The target is a cytidyltransferase-like domain-containing protein from Percomorphaceae.

Target sequence: MAARRVPLVLLACGSFNPITNQHMRLFELARDHMHSTGQYQVVGGIVSPVSDSYGKQGLVLAKHRVAMAELALQSSNWVTVDEWESQQPDWTETVVTMRYHYRRILKEYERSVGMHNNSINQLQRRAGAQSRSWRTAQERISDLFPPLSD

Starting binder sequence: MSERERILEAFRSGRLEELAEFILSKLSPEEVEEFAADLEDEEDEEAKEEFLRALDRVARKKGIMRVWVLTPEGEEIVFFAINGRFLPFRLR

Predicted starting complex, target first:
């Protein structure tokens, strides 16, 4: 118990119009904070740009905001951009986006522990070129604690 | 009436966005931490969620950055980045 840290993922929802160095530093500061507790291991970070339907004046199209975020984060080994929120037809509250990712992360964890699906693994590997640190961190965390019933 | 008492009264009366505006605009980081600790003791989980949703909406409108923490056990913690500090609110 004392040797194990609880894995966690950080999620930041926002306009990211565009993403800035302050946004990226936020992830670094949050990770340092959580690690300082001795109780957690940060295994990934998600930048989640808001949908175009948010209605903010001067909001660049989500496709472009995502592309800029992907470029800004290409040197990061643990933070990735996710497009689910930005692709929704209506603006979503952060809790909705957060719970979507929670379910997605659990599903990915169950898949990585239990089974190897053929072509899906290859497709995930290519998508993971932008999020390879995320998958790698997830794989390491599987070694650090028992299945989710823990 | 103290600020702490005013905050608790507004929470219990259900004026959540007004409370969120007050917390984010008027309180010191230390006062926000005290309120967050009081909120953790609140047993009404739906009320806490409604408040944190309101707090998030108001913070977003004010340009205050937030980071949510996701764990396998389903812990839901949000940090608000205010004046160079991370101020935690635990939903679960």
């Amino acid at each position: 118990m004392a040797a194990r840290r609880v894995p966690l993922v950080l999620l930041a929802c926002g306009s990211f119009n565009p993403i800035t160095n302050q946004h990226m530093r936020l992830f670094e500061l949050a990770r340092d904070h959580m690690h300082s507790t001795g109780q957690y291991q940060v295994v990934g970070g998600i930048v989640s740009p808001v949908s175009d339907s948010y209605g903010k004046q001067g909001l660049v199209l989500a496709k472009h905001r995502v592309a800029m975020a992907e470029l800004a984060l290409q040197s990061s080994n643990w933070v990735t951009v996710d497009e689910w929120e930005s692709q929704q037809p209506d603006w979503t509250e952060t809790v909705v986006t957060m719970r979507y990712h929670y379910r997605r992360i659990l599903k990915e964890y169950e898949r990585s522990v239990g089974m190897h699906n053929n072509s899906i693994n290859q497709l995930q590997r290519r998508a993971g070129a932008q999020s390879r640190s995320w998958r790698t961190a997830q794989e390491r965390i599987s070694d650090l604690f028992p299945p989710l019933s823990d | 009436m103290s600020e702490r008492e005013r905050i608790l009264e507004a929470f219990r009366s259900g004026r959540l966005e007004e409370l969120a505006e007050f917390i984010l605009s008027k309180l010191s980081p230390e006062e926000v931490e005290e309120f967050a600790a009081d909120l953790e003791d609140e047993e009404d989980e739906e009320a806490k969620e409604e408040f944190l949703r309101a707090l998030d909406r108001v913070a977003r409108k004010k340009g205050i950055m937030r980071v949510w923490v996701l764990t396998p056990e389903g812990e839901e913690i949000v940090f608000f980045a205010i004046n160079g500090r991370f101020l935690p609110f635990r939903l679960r």

Every structure and every binding effect described here is a computer prediction; nothing has been measured.

## Design 1: R60Y and R66K

This design changes Arg60, on the binder's helix 4, to tyrosine, and Arg66, in the loop before strand 1, to lysine. The pair is expected to be a weaker binder than the starting design, so neither substitution is kept. Arg60 packs on the target's Tyr54 and hydrogen-bonds to its Thr94. Tyr60 touches more of the target, including Cys13, Val50 and Trp91, and hydrogen-bonds to Glu85, but it gives up the Thr94 bond. Lys66 keeps Arg66's hydrogen bond to the backbone of Cys13. Losing the Thr94 bond may matter, though the wider contact of Tyr60 leaves the result only partly explained.

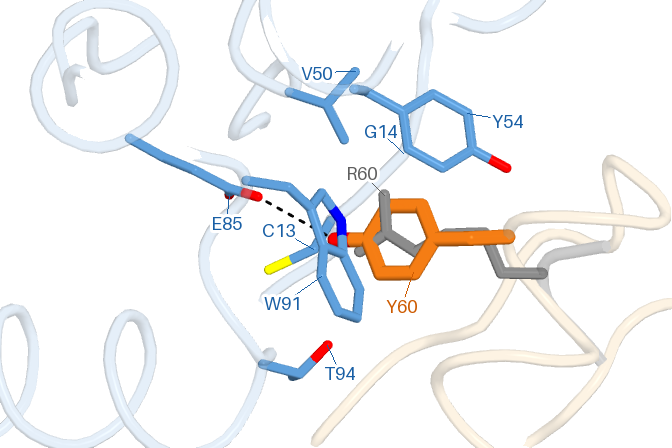
R60Y in close-up, with target residues Tyr54, Glu85, Trp91 and Thr94 among those drawn. Only one of the repeated predictions is pictured each time, with dashes for its possible hydrogen bonds; the text counts only contacts that most of the models share.

## Design 2: L70A, E73K, E75Q and E76Q

Here Leu70, on strand 1, becomes alanine, while three glutamates in the following loop change: Glu73 to lysine, Glu75 and Glu76 to glutamine. Predicted binding is greatly reduced, and the working design is still the starting one. In it, Leu70 pairs with the target's Val9 backbone to backbone and packs on Met98. Glu75 hydrogen-bonds to Tyr40, and Glu76 forms a salt bridge with Arg99. The variant is not placed reliably, so its new contacts can't be read. The substitutions remove nonpolar bulk and negative charge together, and either loss could contribute.

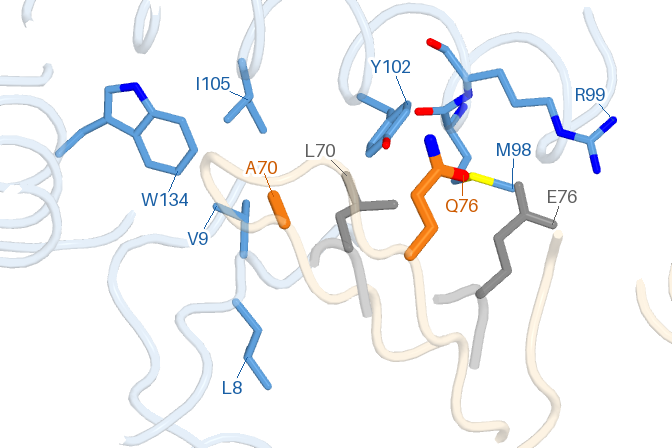
L70A and E76Q, laid onto the earlier design's pose, near target residues Val9, Met98, Arg99 and Tyr102.

## Design 3: R60H and L70G

Arg60 becomes histidine and Leu70 becomes glycine. This design underperforms the working design in silico by a wide margin, and both substitutions are dropped. As before, the residues at stake are an arginine that hydrogen-bonds to the target's Thr94 and a leucine that packs on its Met98. The model gives no trustworthy position for the variant. Glycine has no side chain to pack with, which probably hurts at position 70, but the share owed to His60 is unknown.

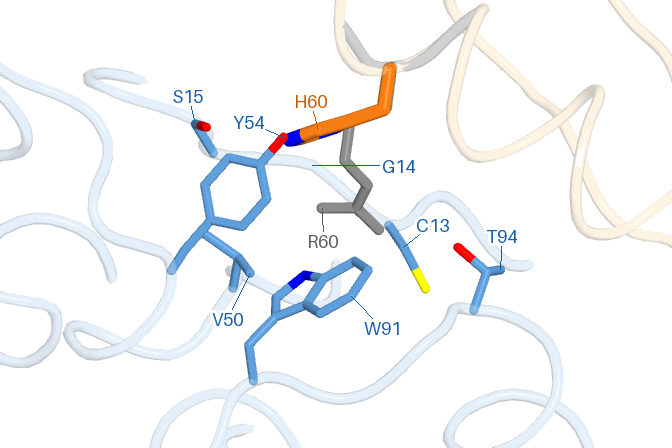
R60H, laid onto the earlier design's pose, near target residues Tyr54, Trp91 and Thr94.

## Design 4: W68N, P72I, I77Y and F86W

Four substitutions span the binder's strands: Trp68 to asparagine, Pro72 to isoleucine, Ile77 to tyrosine and Phe86 to tryptophan. Their combination is predicted to be strongly deleterious, so none is carried forward. Trp68 packs on the target's Leu11, Thr94 and Met98; Asn68 keeps the backbone pairing with Leu11 but, of those packing contacts, only the one with Met98. Ile72 leaves Pro7 for Phe145, and Trp86 holds Leu26 but not Leu29 or Ala30. Tyr77 does gain a hydrogen bond to Tyr40. Swapping a large aromatic for a small polar residue at 68 is a likely cost, though the other changes may share it.

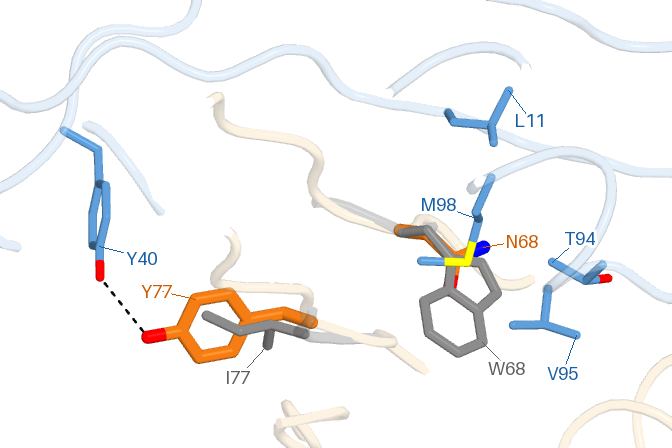
W68N and I77Y in close-up, with target residues Leu11, Tyr40, Thr94 and Met98.

## Design 5: V69F and L70V

Neighbors on strand 1 change: Val69 to phenylalanine and Leu70 to valine. Predicted affinity is far lower than that of the working design, which remains in place. Phe69 keeps Val69's packing on the target's Leu8 and adds Met34. Val70 still packs on Met98 and reaches Tyr102, but the backbone hydrogen bonding with Val9 is gone. That lost pairing may explain much of the drop, since the side chains themselves keep plenty of nonpolar contact.

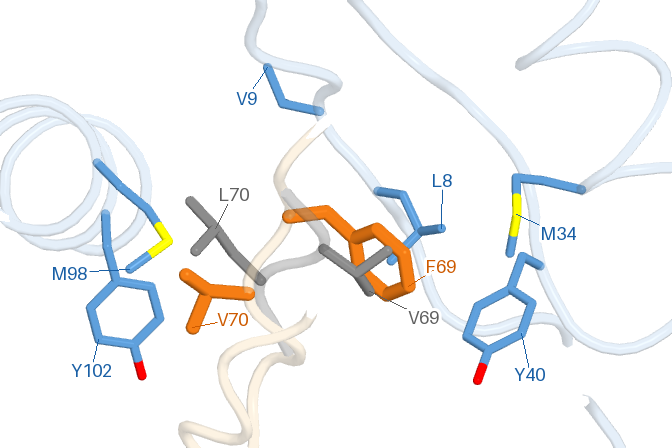
V69F and L70V, with the old binder laid onto the new pose, near target residues Leu8, Val9, Met34, Met98 and Tyr102.

## Design 6: D56I and R66E

On helix 4, Asp56 becomes isoleucine; in the loop, Arg66 becomes glutamate. The design is expected to be a weaker binder, and the working design does not change. Asp56 hydrogen-bonds to the target's Thr94, whereas Ile56 can only pack against it. Glu66 loses Arg66's hydrogen bond to the backbone of Cys13 and makes only loose contact nearby. Arg57 on the binder also lets go of the target's Trp91 and Glu93. A plausible reading is that lost polar contacts outweigh the nonpolar one gained.

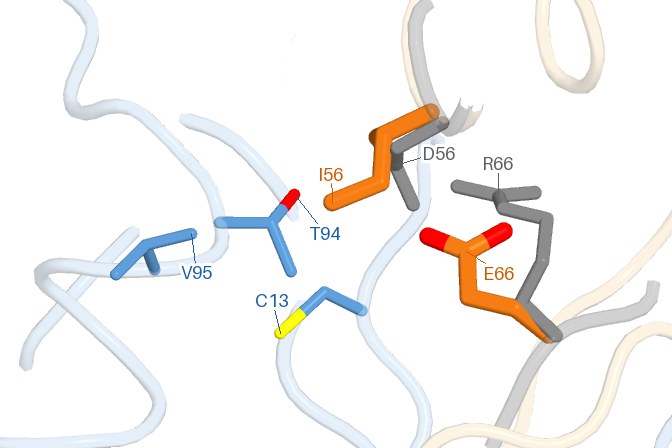
D56I and R66E, with the old binder laid onto the new pose, near target residues Cys13, Thr94 and Val95.

## Design 7: E76L and F79M

Glu76, in the loop, becomes leucine, and Phe79, on strand 2, becomes methionine. Predicted binding is essentially unchanged, and the working design keeps its original residues. Leu76 gives up the salt bridge with the target's Arg99 but still packs on Met98. Met79 packs on His33 and Met34 as Phe79 does, and also on Ala30. One nonpolar side chain replacing another at 79 may well be a near-even trade, and the Arg99 salt bridge does not look essential.

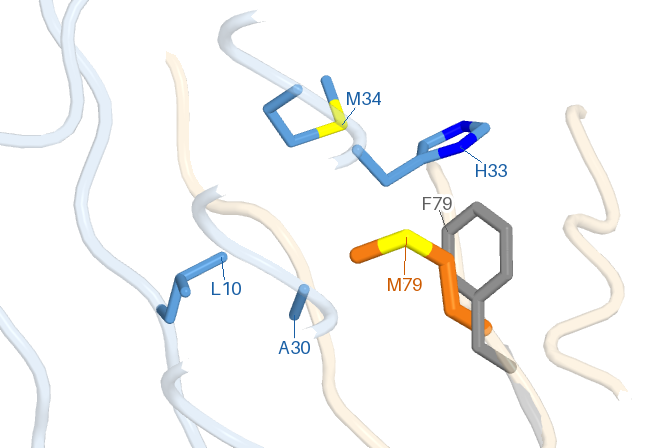
F79M in close-up, with target residues Leu10, Ala30, His33 and Met34.

## Design 8: G74I and A81G

Gly74, in the loop after strand 1, becomes isoleucine, and Ala81, on strand 2, becomes glycine. The result is predicted to be much worse than the working design, and both changes are discarded. Gly74 hydrogen-bonds through its backbone to the target's Tyr102, while Ala81 has only slight contact with Leu26. No dependable pose is available for the variant. A bulky side chain at 74 may disturb a spot where glycine's small size is useful, but this pair can't prove it.

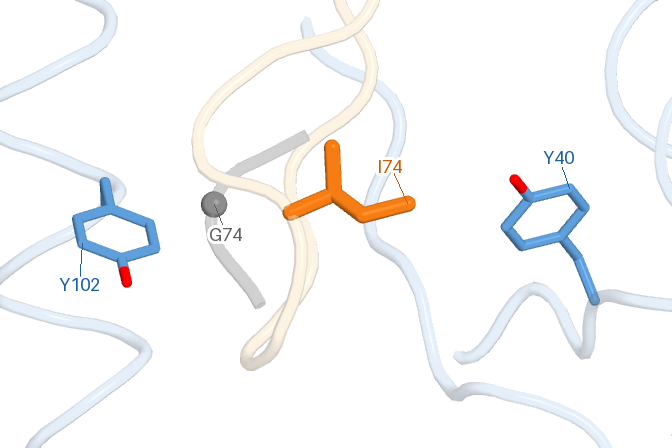
G74I in close-up, with target residues Tyr40 and Tyr102.

## Design 9: D56Q and G74K

Asp56 becomes glutamine, and Gly74 becomes lysine. Computed binding falls sharply, leaving the working design as it was. Asp56 supplies the hydrogen bond to the target's Thr94, and Gly74 the backbone hydrogen bond to Tyr102. Again the variant's placement is too uncertain to show what replaces them. Glutamine could still form hydrogen bonds but lacks aspartate's charge, while lysine brings both bulk and positive charge to the loop. Either change might be responsible.

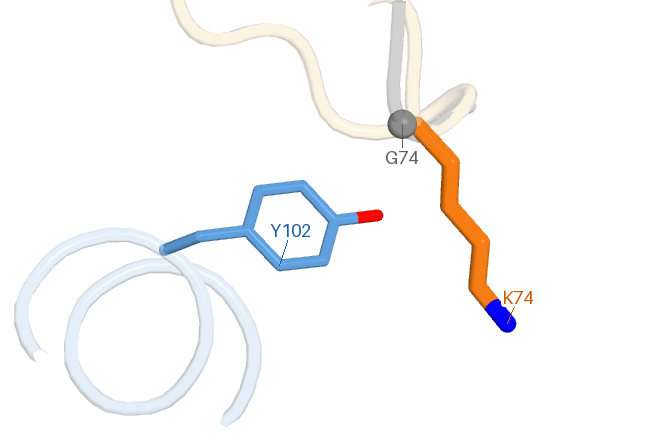
G74K in close-up, with target residue Tyr102.

## Design 10: V67I and E76R

Val67, on strand 1, becomes isoleucine, and Glu76 becomes arginine. This design outperforms the working design in silico, so both substitutions are carried forward. Val67 packs on the target's Leu10 and Leu26; the larger Ile67 also reaches Phe27 and Ala30. Arg76 has no steady contact, and the salt bridge with Arg99 disappears. The binder's pose shifts as well, costing other charged contacts on helix 4. The extra nonpolar contact at 67 is a reasonable explanation, though the shift and the change at 76 may also play a part.

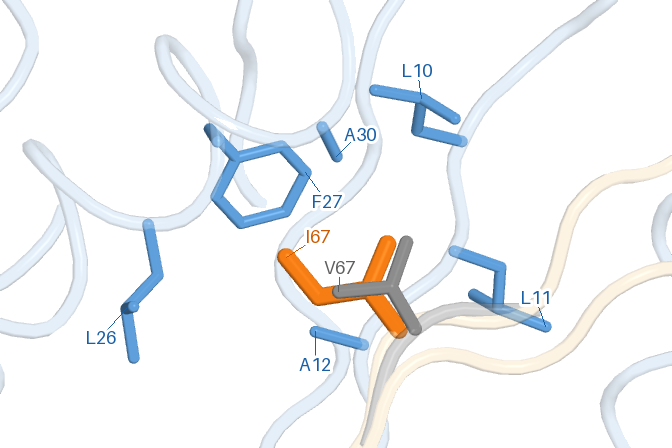
V67I in close-up, with target residues Leu10, Leu26, Phe27 and Ala30.

## Design 11: R57L, M65R, L70Y and A81V

Built on the updated working design, this one changes Arg57 to leucine, Met65 to arginine, Leu70 to tyrosine and Ala81 to valine. It is predicted to be strongly deleterious, and the four substitutions go no further. Arg57 forms a salt bridge with the target's Glu93, Met65 packs on His23, Leu26 and Phe27, and Leu70 packs on Leu11 and Met98. The variant has no reliable pose. Putting a charged arginine where Met65 sits among nonpolar residues is one likely problem, but the blame can't be divided.

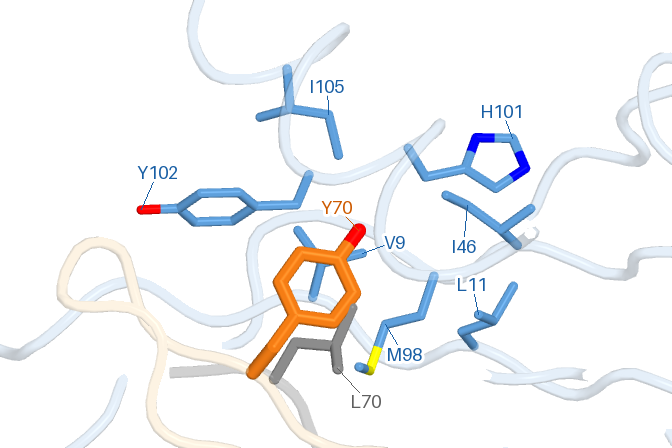
L70Y in close-up, with target residues Val9, Leu11, Met98, His101 and Tyr102 among those drawn.

## Design 12: R66L and T71F

Arg66 becomes leucine, and Thr71, near the end of strand 1, becomes phenylalanine. Predicted affinity is higher, and both residues join the working design. Leu66 loses the arginine's hydrogen bonds to the target's Thr94 and the backbone of Cys13, keeping only loose contact. Thr71 has little contact to lose, whereas Phe71 packs on Val9, Tyr102, Gln138 and Ile141 and pairs with Val9 through the backbone. The pose shifts again. The new aromatic contact at 71 probably helps, more than offsetting what position 66 gives up.

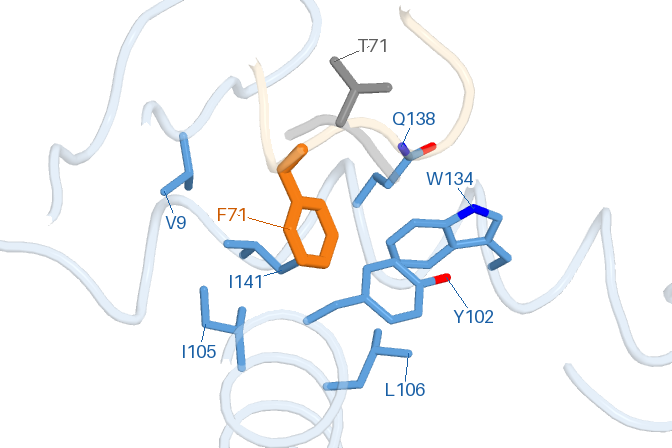
T71F in close-up, with target residues Val9, Tyr102, Gln138 and Ile141 among those drawn.

## Design 13: L66F and F71L

Leu66 becomes phenylalanine, and the newly added Phe71 becomes leucine. The design is expected to be a far weaker binder, so Leu66 and Phe71 stay. Phe66 has no firmer hold on the target than Leu66. Leu71 packs on Leu8 and Tyr40 instead, losing Tyr102, Ile141 and the backbone pairing with Val9. Leucine is nonpolar too, which suggests that the size or aromaticity of Phe71 matters, with the caveat that position 66 changes at the same time.

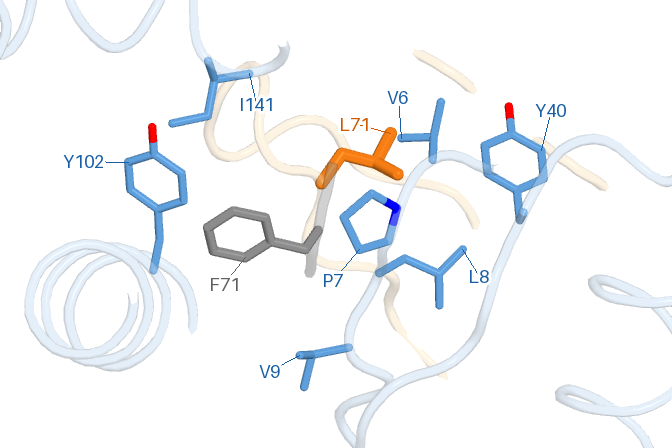
F71L in close-up, with target residues Leu8, Val9, Tyr40, Tyr102 and Ile141 among those drawn.

## Design 14: L39I, A81L, F86L and P88V

Leu39, on helix 3, becomes isoleucine; Ala81, on strand 2, becomes leucine; on strand 3, Phe86 becomes leucine and Pro88 becomes valine. The set is predicted to be beneficial, and all four substitutions enter the working design. Leu81 packs on the target's Leu26, which Ala81 hardly reaches. Leu86 keeps Leu29 but drops the phenylalanine's contacts with Leu26, Ala30 and His33. Val88 still packs on His33, and residue 39 has no steady target contact either way. Added nonpolar bulk at 81 may help, but the contacts don't isolate the source of the gain.

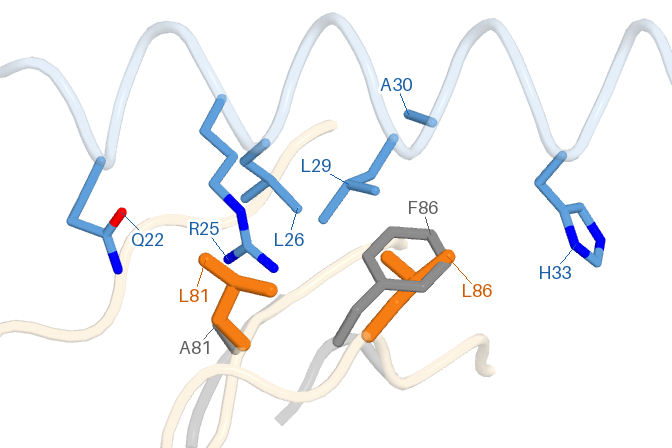
A81L and F86L in close-up, with target residues Leu26, Leu29, Ala30 and His33 among those drawn.

## Design 15: D56Y and L66W

Asp56 becomes tyrosine, and Leu66 becomes tryptophan. Predicted binding is much reduced, and the working design is left alone. Tyr56 packs on the target's Thr94 but loses aspartate's hydrogen bond to it. Trp66 packs on Cys13 and Thr94, more than Leu66 manages. Nearby, however, the binder's Arg60 loses its own hydrogen bond to Thr94, and Met65 loses Phe16 and Leu26. The added aromatic bulk may be displacing these neighbors.

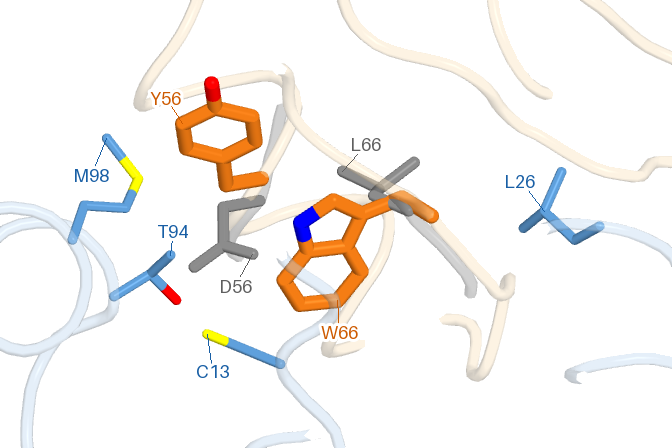
D56Y and L66W in close-up, with target residues Cys13, Leu26, Thr94 and Met98.

## The final design

The best design overall is Design 14, which carries V67I, E76R, R66L, T71F, L39I, A81L, F86L and P88V. It is predicted to be a far stronger binder than the starting design.

Final binder sequence: MSERERILEAFRSGRLEELAEFILSKLSPEEVEEFAADIEDEEDEEAKEEFLRALDRVARKKGIMLIWVLFPEGERIVFFLINGRLLVFRLR

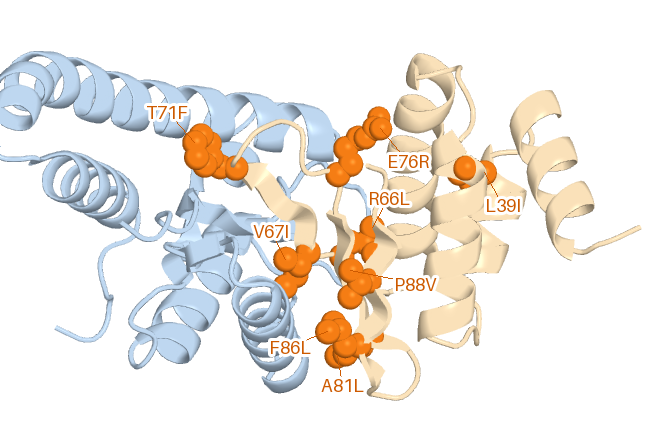
The whole final complex, with the target in pale blue, the binder in pale orange, and side chains that differ from the start as orange spheres.

## What this target wants from a binder

The predictions favor a nonpolar strand 1 along the target's Val9, Leu11, Met98 and Tyr102. Leucine looks best at 70: alanine, glycine, valine and tyrosine all come with large predicted losses, though always alongside other changes. Phenylalanine is favored at 71 over threonine or leucine, and isoleucine at 67 over valine, with the same caveat. Trp68 and Met65 also appear worth keeping.

On helix 4, Asp56 and Arg60 both hydrogen-bond to the target's Thr94, and every design that replaces either one is predicted to be worse. Gly74 is best left as glycine. On strands 2 and 3, medium-sized nonpolar side chains suit the surface around the target's Leu26, Leu29 and His33.

Position 76 seems tolerant, since leucine and arginine both appear in designs that hold or gain ground. Position 66 is unresolved: leucine sits in the best design, but its effect is never separated from its partners'. The changes to avoid are polar, charged or very small residues in the nonpolar strand, bulk at 74, and the loss of the hydrogen bonds to Thr94.